A glutamate on one helix of the target, Mini-ribonuclease 3 from Paenibacillus paeoniae, gave this site its character: basic side chains from a helical, 94-residue minibinder converged on it, between further acidic residues and a nonpolar patch. None of these binders was made or assayed, so every structure and outcome here is a computed prediction.

Target sequence: MRPIEENGGVPIGYNPLALHAPPLKTGLINPVVLAYMGDAVFELLVRQYLISLPNNKSHHMHKEATKWVSAKAQRELLERWQPHLTEEEADIARRGRNTKSGSPPKNADPADYRMATALECLVGYLYFEGRLERIGELFHIALSGRK

Starting binder: HPPSPAQREAREGLRELGRKVEAAIRNLRRMIREDGGNSEAAADAAEAAIIAYRDYRQAHKNYLADFGDESEDDDARELLRRFLEALREYRDSQ

Computed backbone of the complex, before any changes:
Amino acid sequence: MRPIEENGGVPIGYNPLALHAPPLKTGLINPVVLAYMGDAVFELLVRQYLISLPNNKSHHMHKEATKWVSAKAQRELLERWQPHLTEEEADIARRGRNTKSGSPPKNADPADYRMATALECLVGYLYFEGRLERIGELFHIALSGRK
Amino acid sequence: HPPSPAQREAREGLRELGRKVEAAIRNLRRMIREDGGNSEAAADAAEAAIIAYRDYRQAHKNYLADFGDESEDDDARELLRRFLEALREYRDSQ
């Protein structure tokens, strides 16, 4: 038995935050759009974590959050996720890595940008699939690697 | 403290990416107006705007991580607001 889309006002996929269904199957959504959503979802998880910490020195939350969401940090995290990804998830991350990018700043490492996009594309994919527990499992790896 | 040469270069790169986002937004609005929101031109323009914003967003996060300088944050929030408004207009045109 499943909580069902017919009567609860809850979108298909049982994601209580999914108030507006995308018009396409998730695998057909442009990876750039998936990464756009994944950026927001990943940052939400980081901010929830930072707010949950027992100390009350949270007035610099934006600055602390950026240390988690920088392209280099996200590349390193995706590398740690890699051995835990299913074939489907690895394919989605690869599609995000291979999507078009504009002209990154001359002082940027293009590999960091591509890998950060891969991570965000995967997170966005899982979000639209309603696989919220899976996002939490992957985020937990981030917590285990940071002190 | 005055910013280092590396910080000044990174800040200028960030600001250039911001201008590219603004140009992409203007182009998207033009394509919606001229070719219609369901046109291939509008869809291509919307994709270009998303790519441009993603480049800016990543550059801004990296700028903060590298230099800890929040002086660009108000502009980043305003650019996000303008970008989201443009995407809403695109959705509404379909």

That glutamate was E120. The binder's second helix supplied most of the interface, running past the target's nonpolar V32, A35 and Y36, its acidic D39, E43 and E120, and its loop from T99 to N107. Each round altered the current lead, initially the starting binder.

## Round 1: R57H

With R57H in place, predicted binding was weaker than for the current lead. The binder's R57 had formed salt bridges with the target's D39 and E43. The variant could not be placed reliably, but histidine, shorter and mostly uncharged, probably could not replace that pairing.

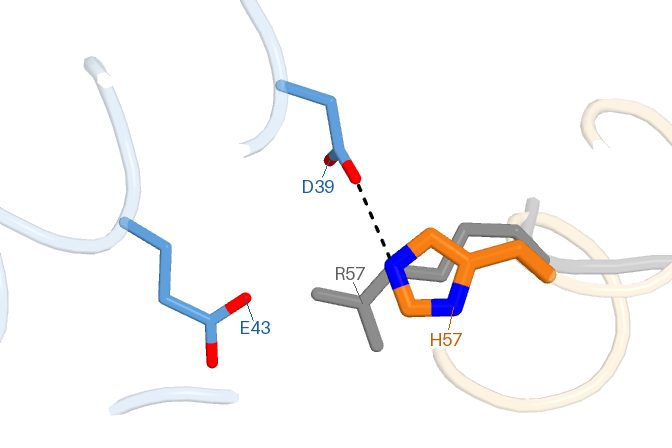
R57H beside the target's D39 and E43, with the old side chain gray, the new one orange and target residues blue. Each close-up shows one of several predicted models, with close polar atoms joined by dashes; the discussion ignores those that don't recur across predictions.

## Round 2: R57A/K61V/L84F

Next came R57A/K61V/L84F, which worsened predicted binding and left the binding geometry uncertain. Besides R57, it removed K61, which had paired with the target's D39 and E120 and hydrogen-bonded to its V69 backbone. L84 had only grazed the target's Y36. Lost positive charge was a plausible cause, though the changes could not be judged separately.

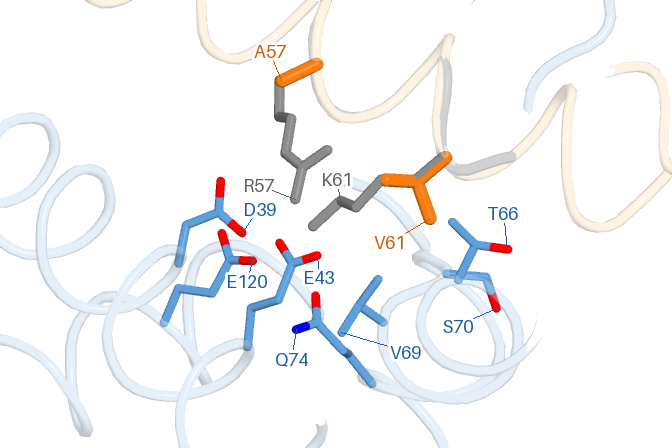
R57A and K61V overlaid on the earlier design's pose, near the target's D39, E43, V69 and E120.

## Round 3: Q58N

In the Q58N variant, the binder's modelled hold was weaker. Q58 had rested against the target's Y113 and hydrogen-bonded to its T117. Asparagine keeps the amide but is one carbon shorter, so reach may have mattered; there was no dependable model of the complex to confirm it.

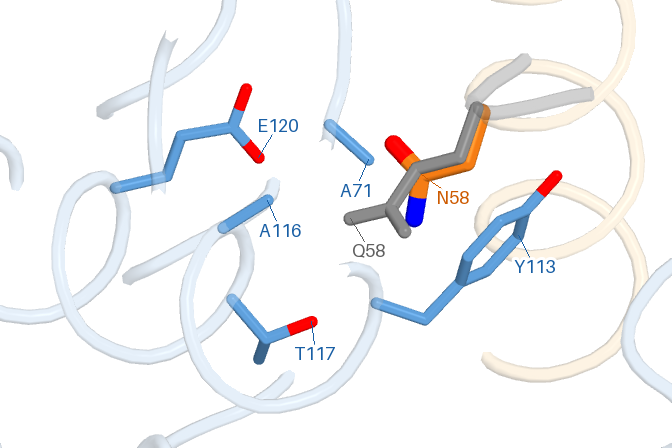
Q58N near the target's Y113 and T117.

## Round 4: E47V

Mutant E47V preserved predicted binding. Valine gave up the hydrogen bond to the target's N30, and the binder's D73 lost its bond to the target's H62. Both bonds therefore seemed dispensable, as is common for polar contacts that water can replace.

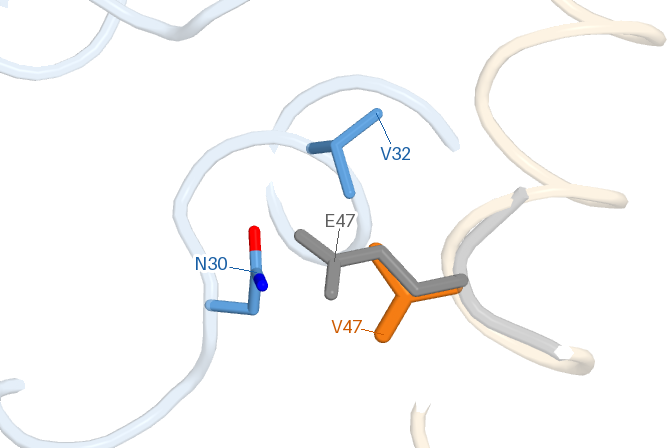
E47V beside the target's N30 and V32.

## Round 5: R54Y

R54Y gave a far better predicted binder and became the current lead. Arginine had touched the target's A35, hydrogen-bonded to T117 and formed a salt bridge with E120. Tyrosine hydrogen-bonded to the same polar pair while lying against V32, A35, Y36 and T117. The binder's I50 also settled onto the target's V33 and Y36. The ring apparently covered nonpolar surface while its hydroxyl satisfied the polar groups beyond.

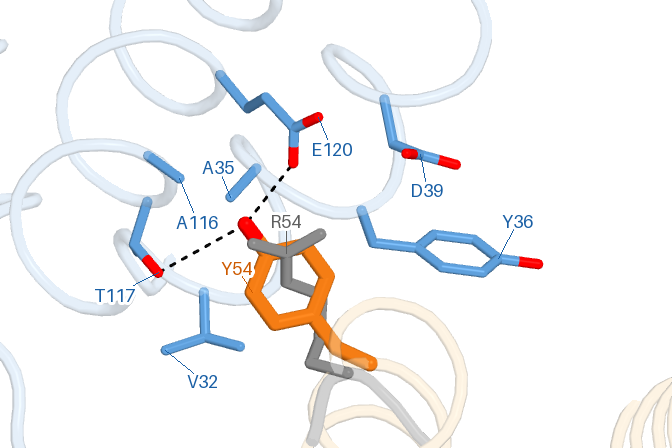
R54Y among the target's V32, A35, Y36, T117 and E120.

## Round 6: E47K/Y54H/D73L

With E47K/Y54H/D73L, predicted binding was far weaker. H54 still bonded to the target's E120 but no longer covered V32 or Y36, or bonded to T117. K47 scarcely reached the target's N30, and L73 had no lasting contact. Round 4 made the smaller ring the likeliest culprit, without isolating it.

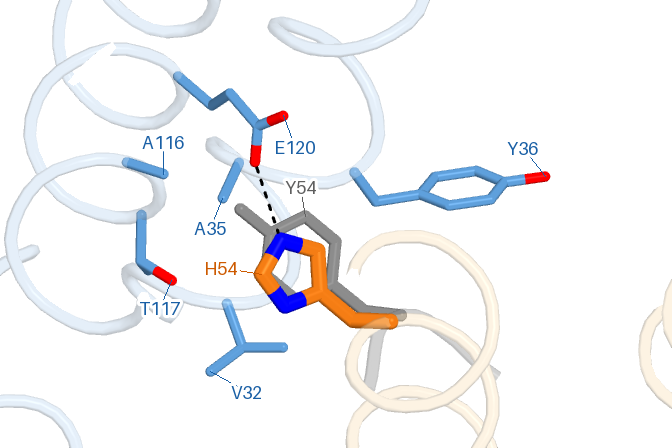
Y54H near the target's V32, Y36, T117 and E120.

## Round 7: E70D

E70D left predicted binding about where it was. The binder's loop residue E70 had merely brushed the target's H62 and K63, so the shorter aspartate, which made no stable contact, had little to lose.

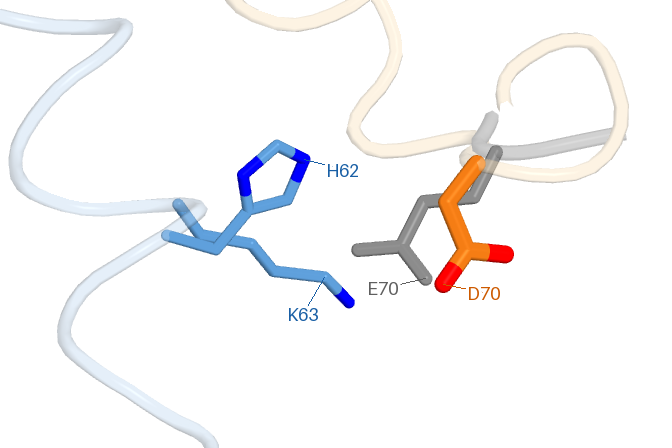
E70D near the target's H62 and K63.

## Round 8: K61R

In the K61R variant, the computed hold was essentially unchanged, and lysine stayed. Arginine kept the salt bridges to the target's D39 and E120 and still touched V69, though without the backbone hydrogen bond. Either long, positive side chain seemed to serve.

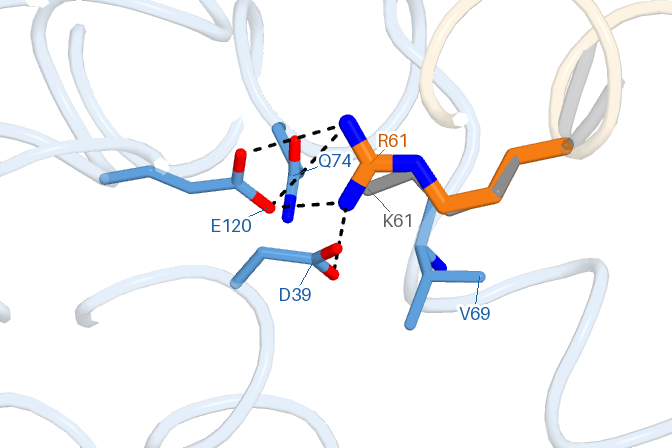
K61R among the target's D39, V69 and E120.

## Round 9: A65E

Mutant A65E showed diminished predicted binding. Alanine had sat lightly by the target's T66 and S70; glutamate pressed against S70, and the binder's E70 gained a hydrogen bond to the target's H62. These added contacts did not explain the decline, though crowding an unpaired charge into the interface might.

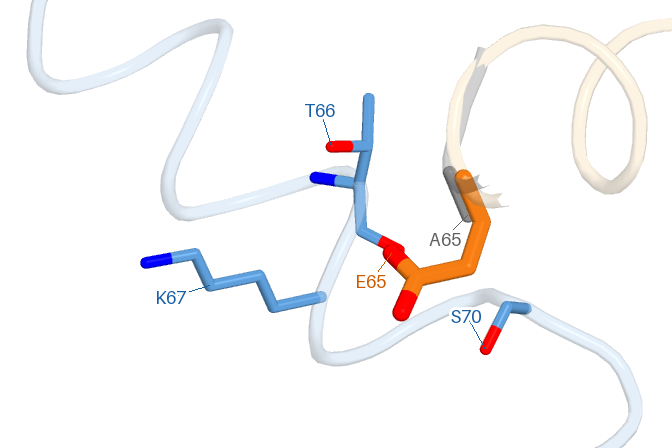
A65E beside the target's T66, K67 and S70.

## Round 10: I51W

I51W made a far worse predicted binder. Isoleucine had rested on the target's V32, and tryptophan extended to T99, K100 and S101 as well. Meanwhile the binder's E47 and I50 lost their packing against the target's N30 and V33, suggesting that the bulky ring disturbed the neighbouring fit.

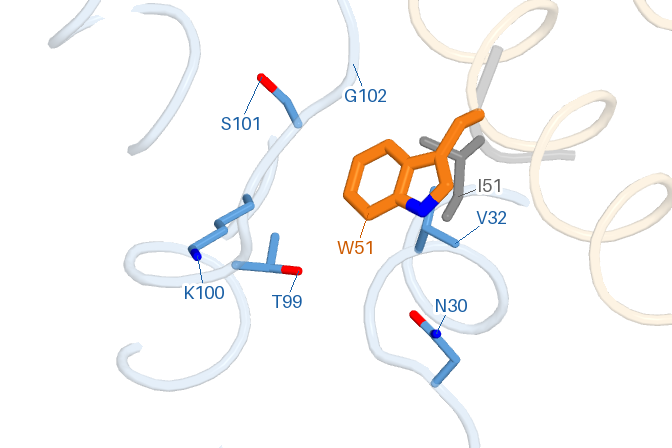
I51W between the target's V32 and residues T99 to G102.

## Round 11: N62T

With N62T, predicted binding fell below that of the current lead. The binder's N62 had hydrogen-bonded to the backbone of the target's A71. Threonine, also polar but shorter and branched, kept no consistent contact, presumably for lack of reach.

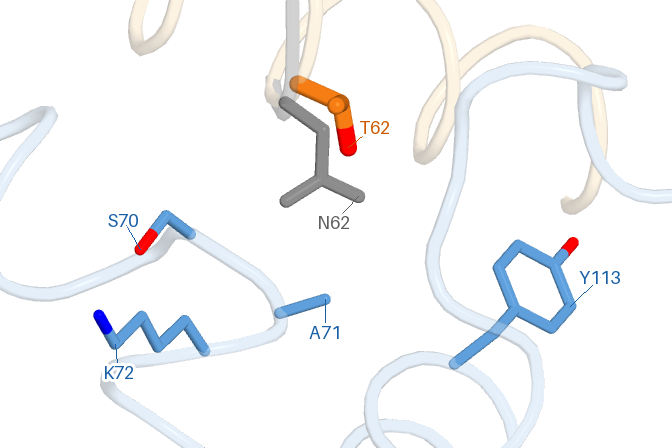
N62T near the target's A71 and Y113.

## Round 12: D55L

D55L improved predicted binding and joined R54Y in the current lead. Aspartate had touched the target's G102 and bonded to its backbone, whereas leucine lay across G102, S103, P104 and Y113. The binder's Q58 and N62 also gained hydrogen bonds to the target's T117 and Y113, respectively. Covering the loop with a nonpolar group was apparently worth more than a bond that required partly burying a charge.

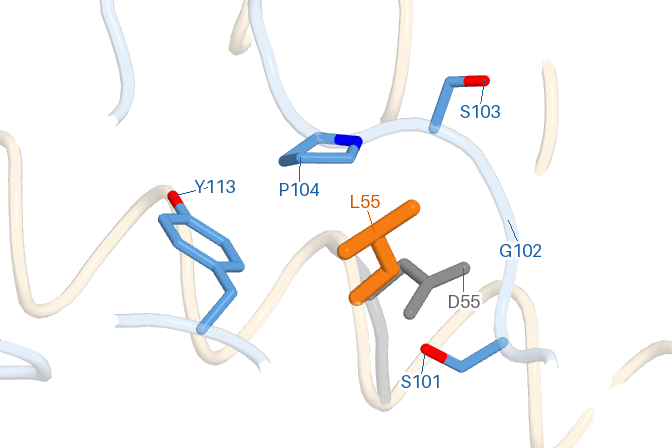
D55L against the target's G102, S103, P104 and Y113.

## Round 13: N62G

In the N62G variant, the predicted hold was weaker. By now N62 both touched and hydrogen-bonded to the target's A71 and Y113, and glycine lost all of this. Glycine also tends to destabilize helices, but the similar result with threonine pointed to the missing amide.

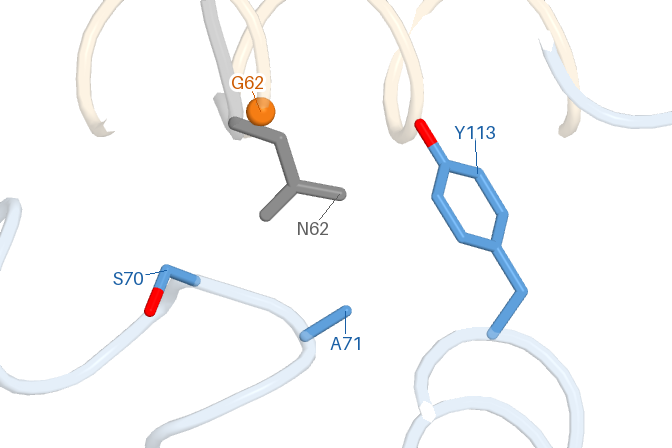
N62G near the target's S70, A71 and Y113.

## Round 14: I51M

Mutant I51M retained about the same predicted binding and was not kept. Methionine stayed on the target's V32 but lost isoleucine's contact with S101. A flexible nonpolar side chain of similar size seemed acceptable here.

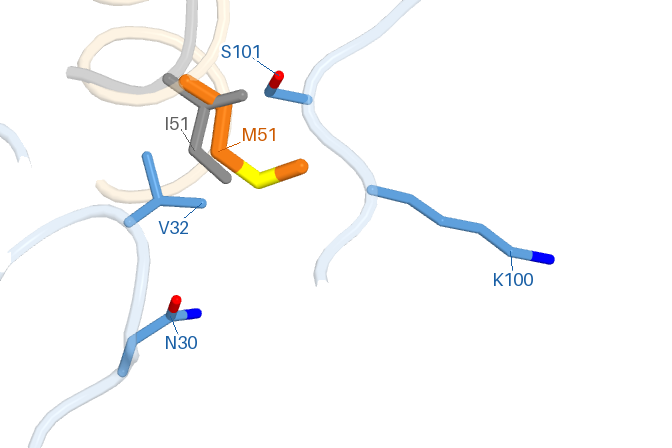
I51M near the target's V32 and S101.

## Round 15: Y54L

Y54L produced a far worse predicted binder. Leucine still touched the target's V32 and Y36, but lost A35, T117 and the hydrogen bond to E120. Arginine and histidine had reached the polar end of this site, and leucine the nonpolar end; tyrosine's advantage probably lay in spanning both.

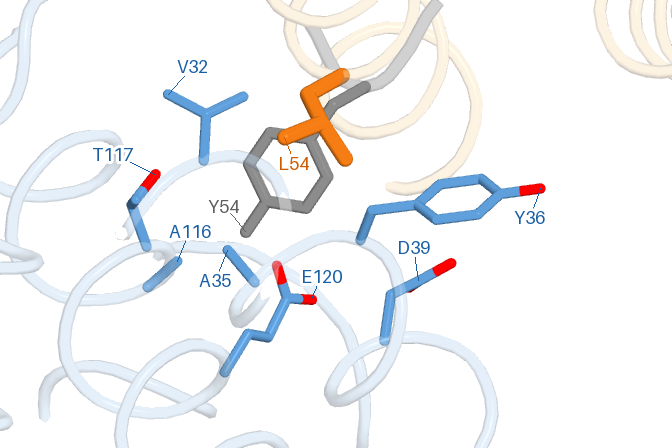
Y54L among the target's V32, A35, Y36, T117 and E120.

## Round 16: I51W

With I51W applied to the lead that now carried L55, predicted binding was again far weaker. Tryptophan added the target's K100 to isoleucine's partners, V32 and S101, and the binder's I50 again left the target's V33. Since methionine had been tolerated, rigid bulk looked like the problem.

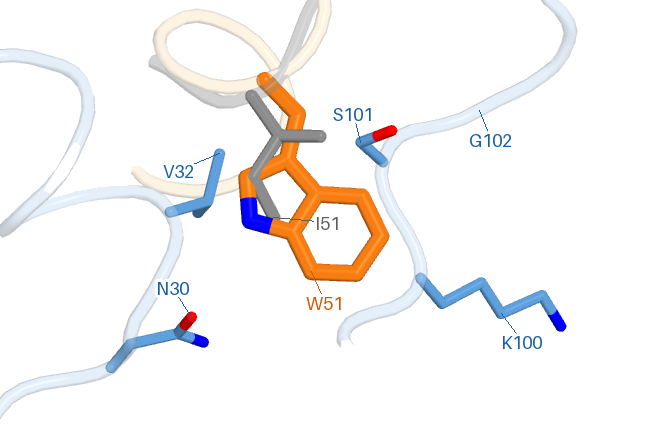
I51W beside the target's V32, K100 and S101.

## Round 17: R57L

R57L worsened predicted binding. Leucine touched the target's D39 but could form no salt bridge with it or with E43. Like round 1, this suggested that the acidic pair needed a positive partner.

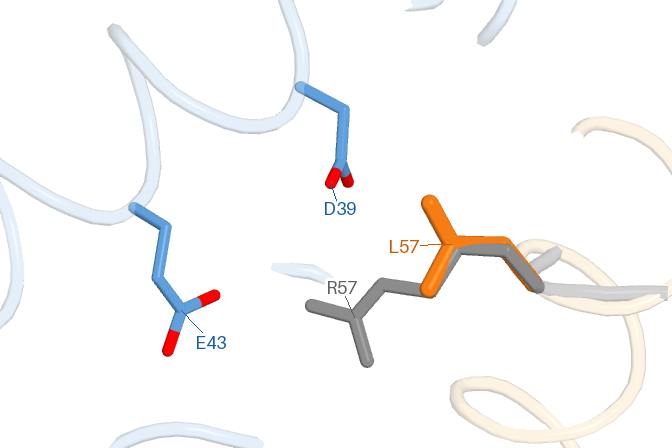
R57L facing the target's D39 and E43.

## Round 18: N27R/D35F/L55Y

In the N27R/D35F/L55Y variant, the predicted hold was stronger, and all three changes were kept. Binder positions 27 and 35 had no persistent target contact before or after. Y55 gave up leucine's contact with the target's Y113, but kept G102 to P104, added V32 and P105, and hydrogen-bonded to the S101 backbone. The binder's first helix also gained contacts, E9 with the target's N107 and K20 with its S103. Tyrosine was the most plausible contributor, but was never tried alone.

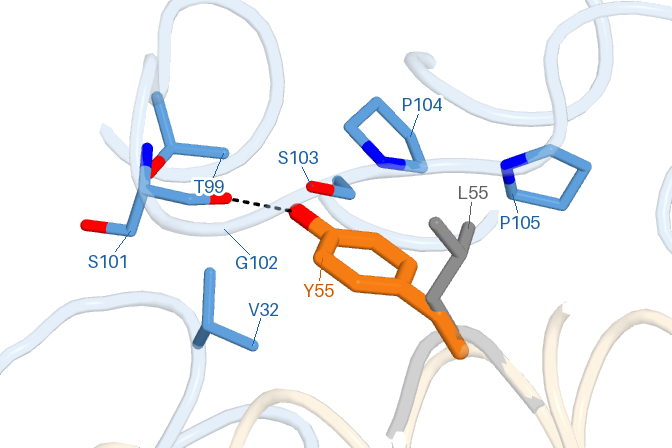
L55Y against the target's V32 and its loop from S101 to P105.

## The resulting design

The best design overall carried N27R/D35F/R54Y/D55Y. It had a confidently modelled interface and was predicted to bind far better than the starting binder.

Final sequence: HPPSPAQREAREGLRELGRKVEAAIRRLRRMIREFGGNSEAAADAAEAAIIAYYYYRQAHKNYLADFGDESEDDDARELLRRFLEALREYRDSQ

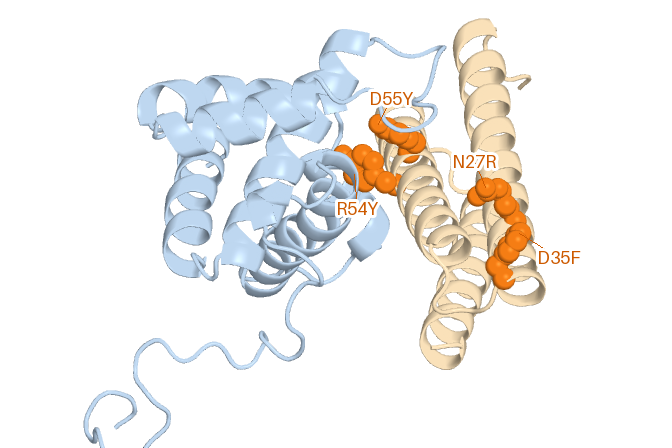
The final complex, with the target pale blue, the binder pale orange and side chains that differ from the start as orange spheres.

## What this target wants

The predictions favored an interface carried by the binder's second helix. Position 54 was best as tyrosine, covering the target's V32, A35 and Y36 while bonding to E120. Position 55 preferred leucine to aspartate against the target's loop around G102, and held tyrosine in the best design. The target's D39, E43 and E120 were best met by long, positive side chains: arginine at 57, and lysine or arginine at 61. Glutamine at 58 and asparagine at 62 supplied amides near the target's Y113 and A71, while position 51 suited isoleucine or methionine over the target's V32.

Binder positions 47 and 70 tolerated the single changes tried. The predictions argued against tryptophan at 51, glutamate at 65, smaller side chains at 54, 58 or 62, and losing the positive charge at 57.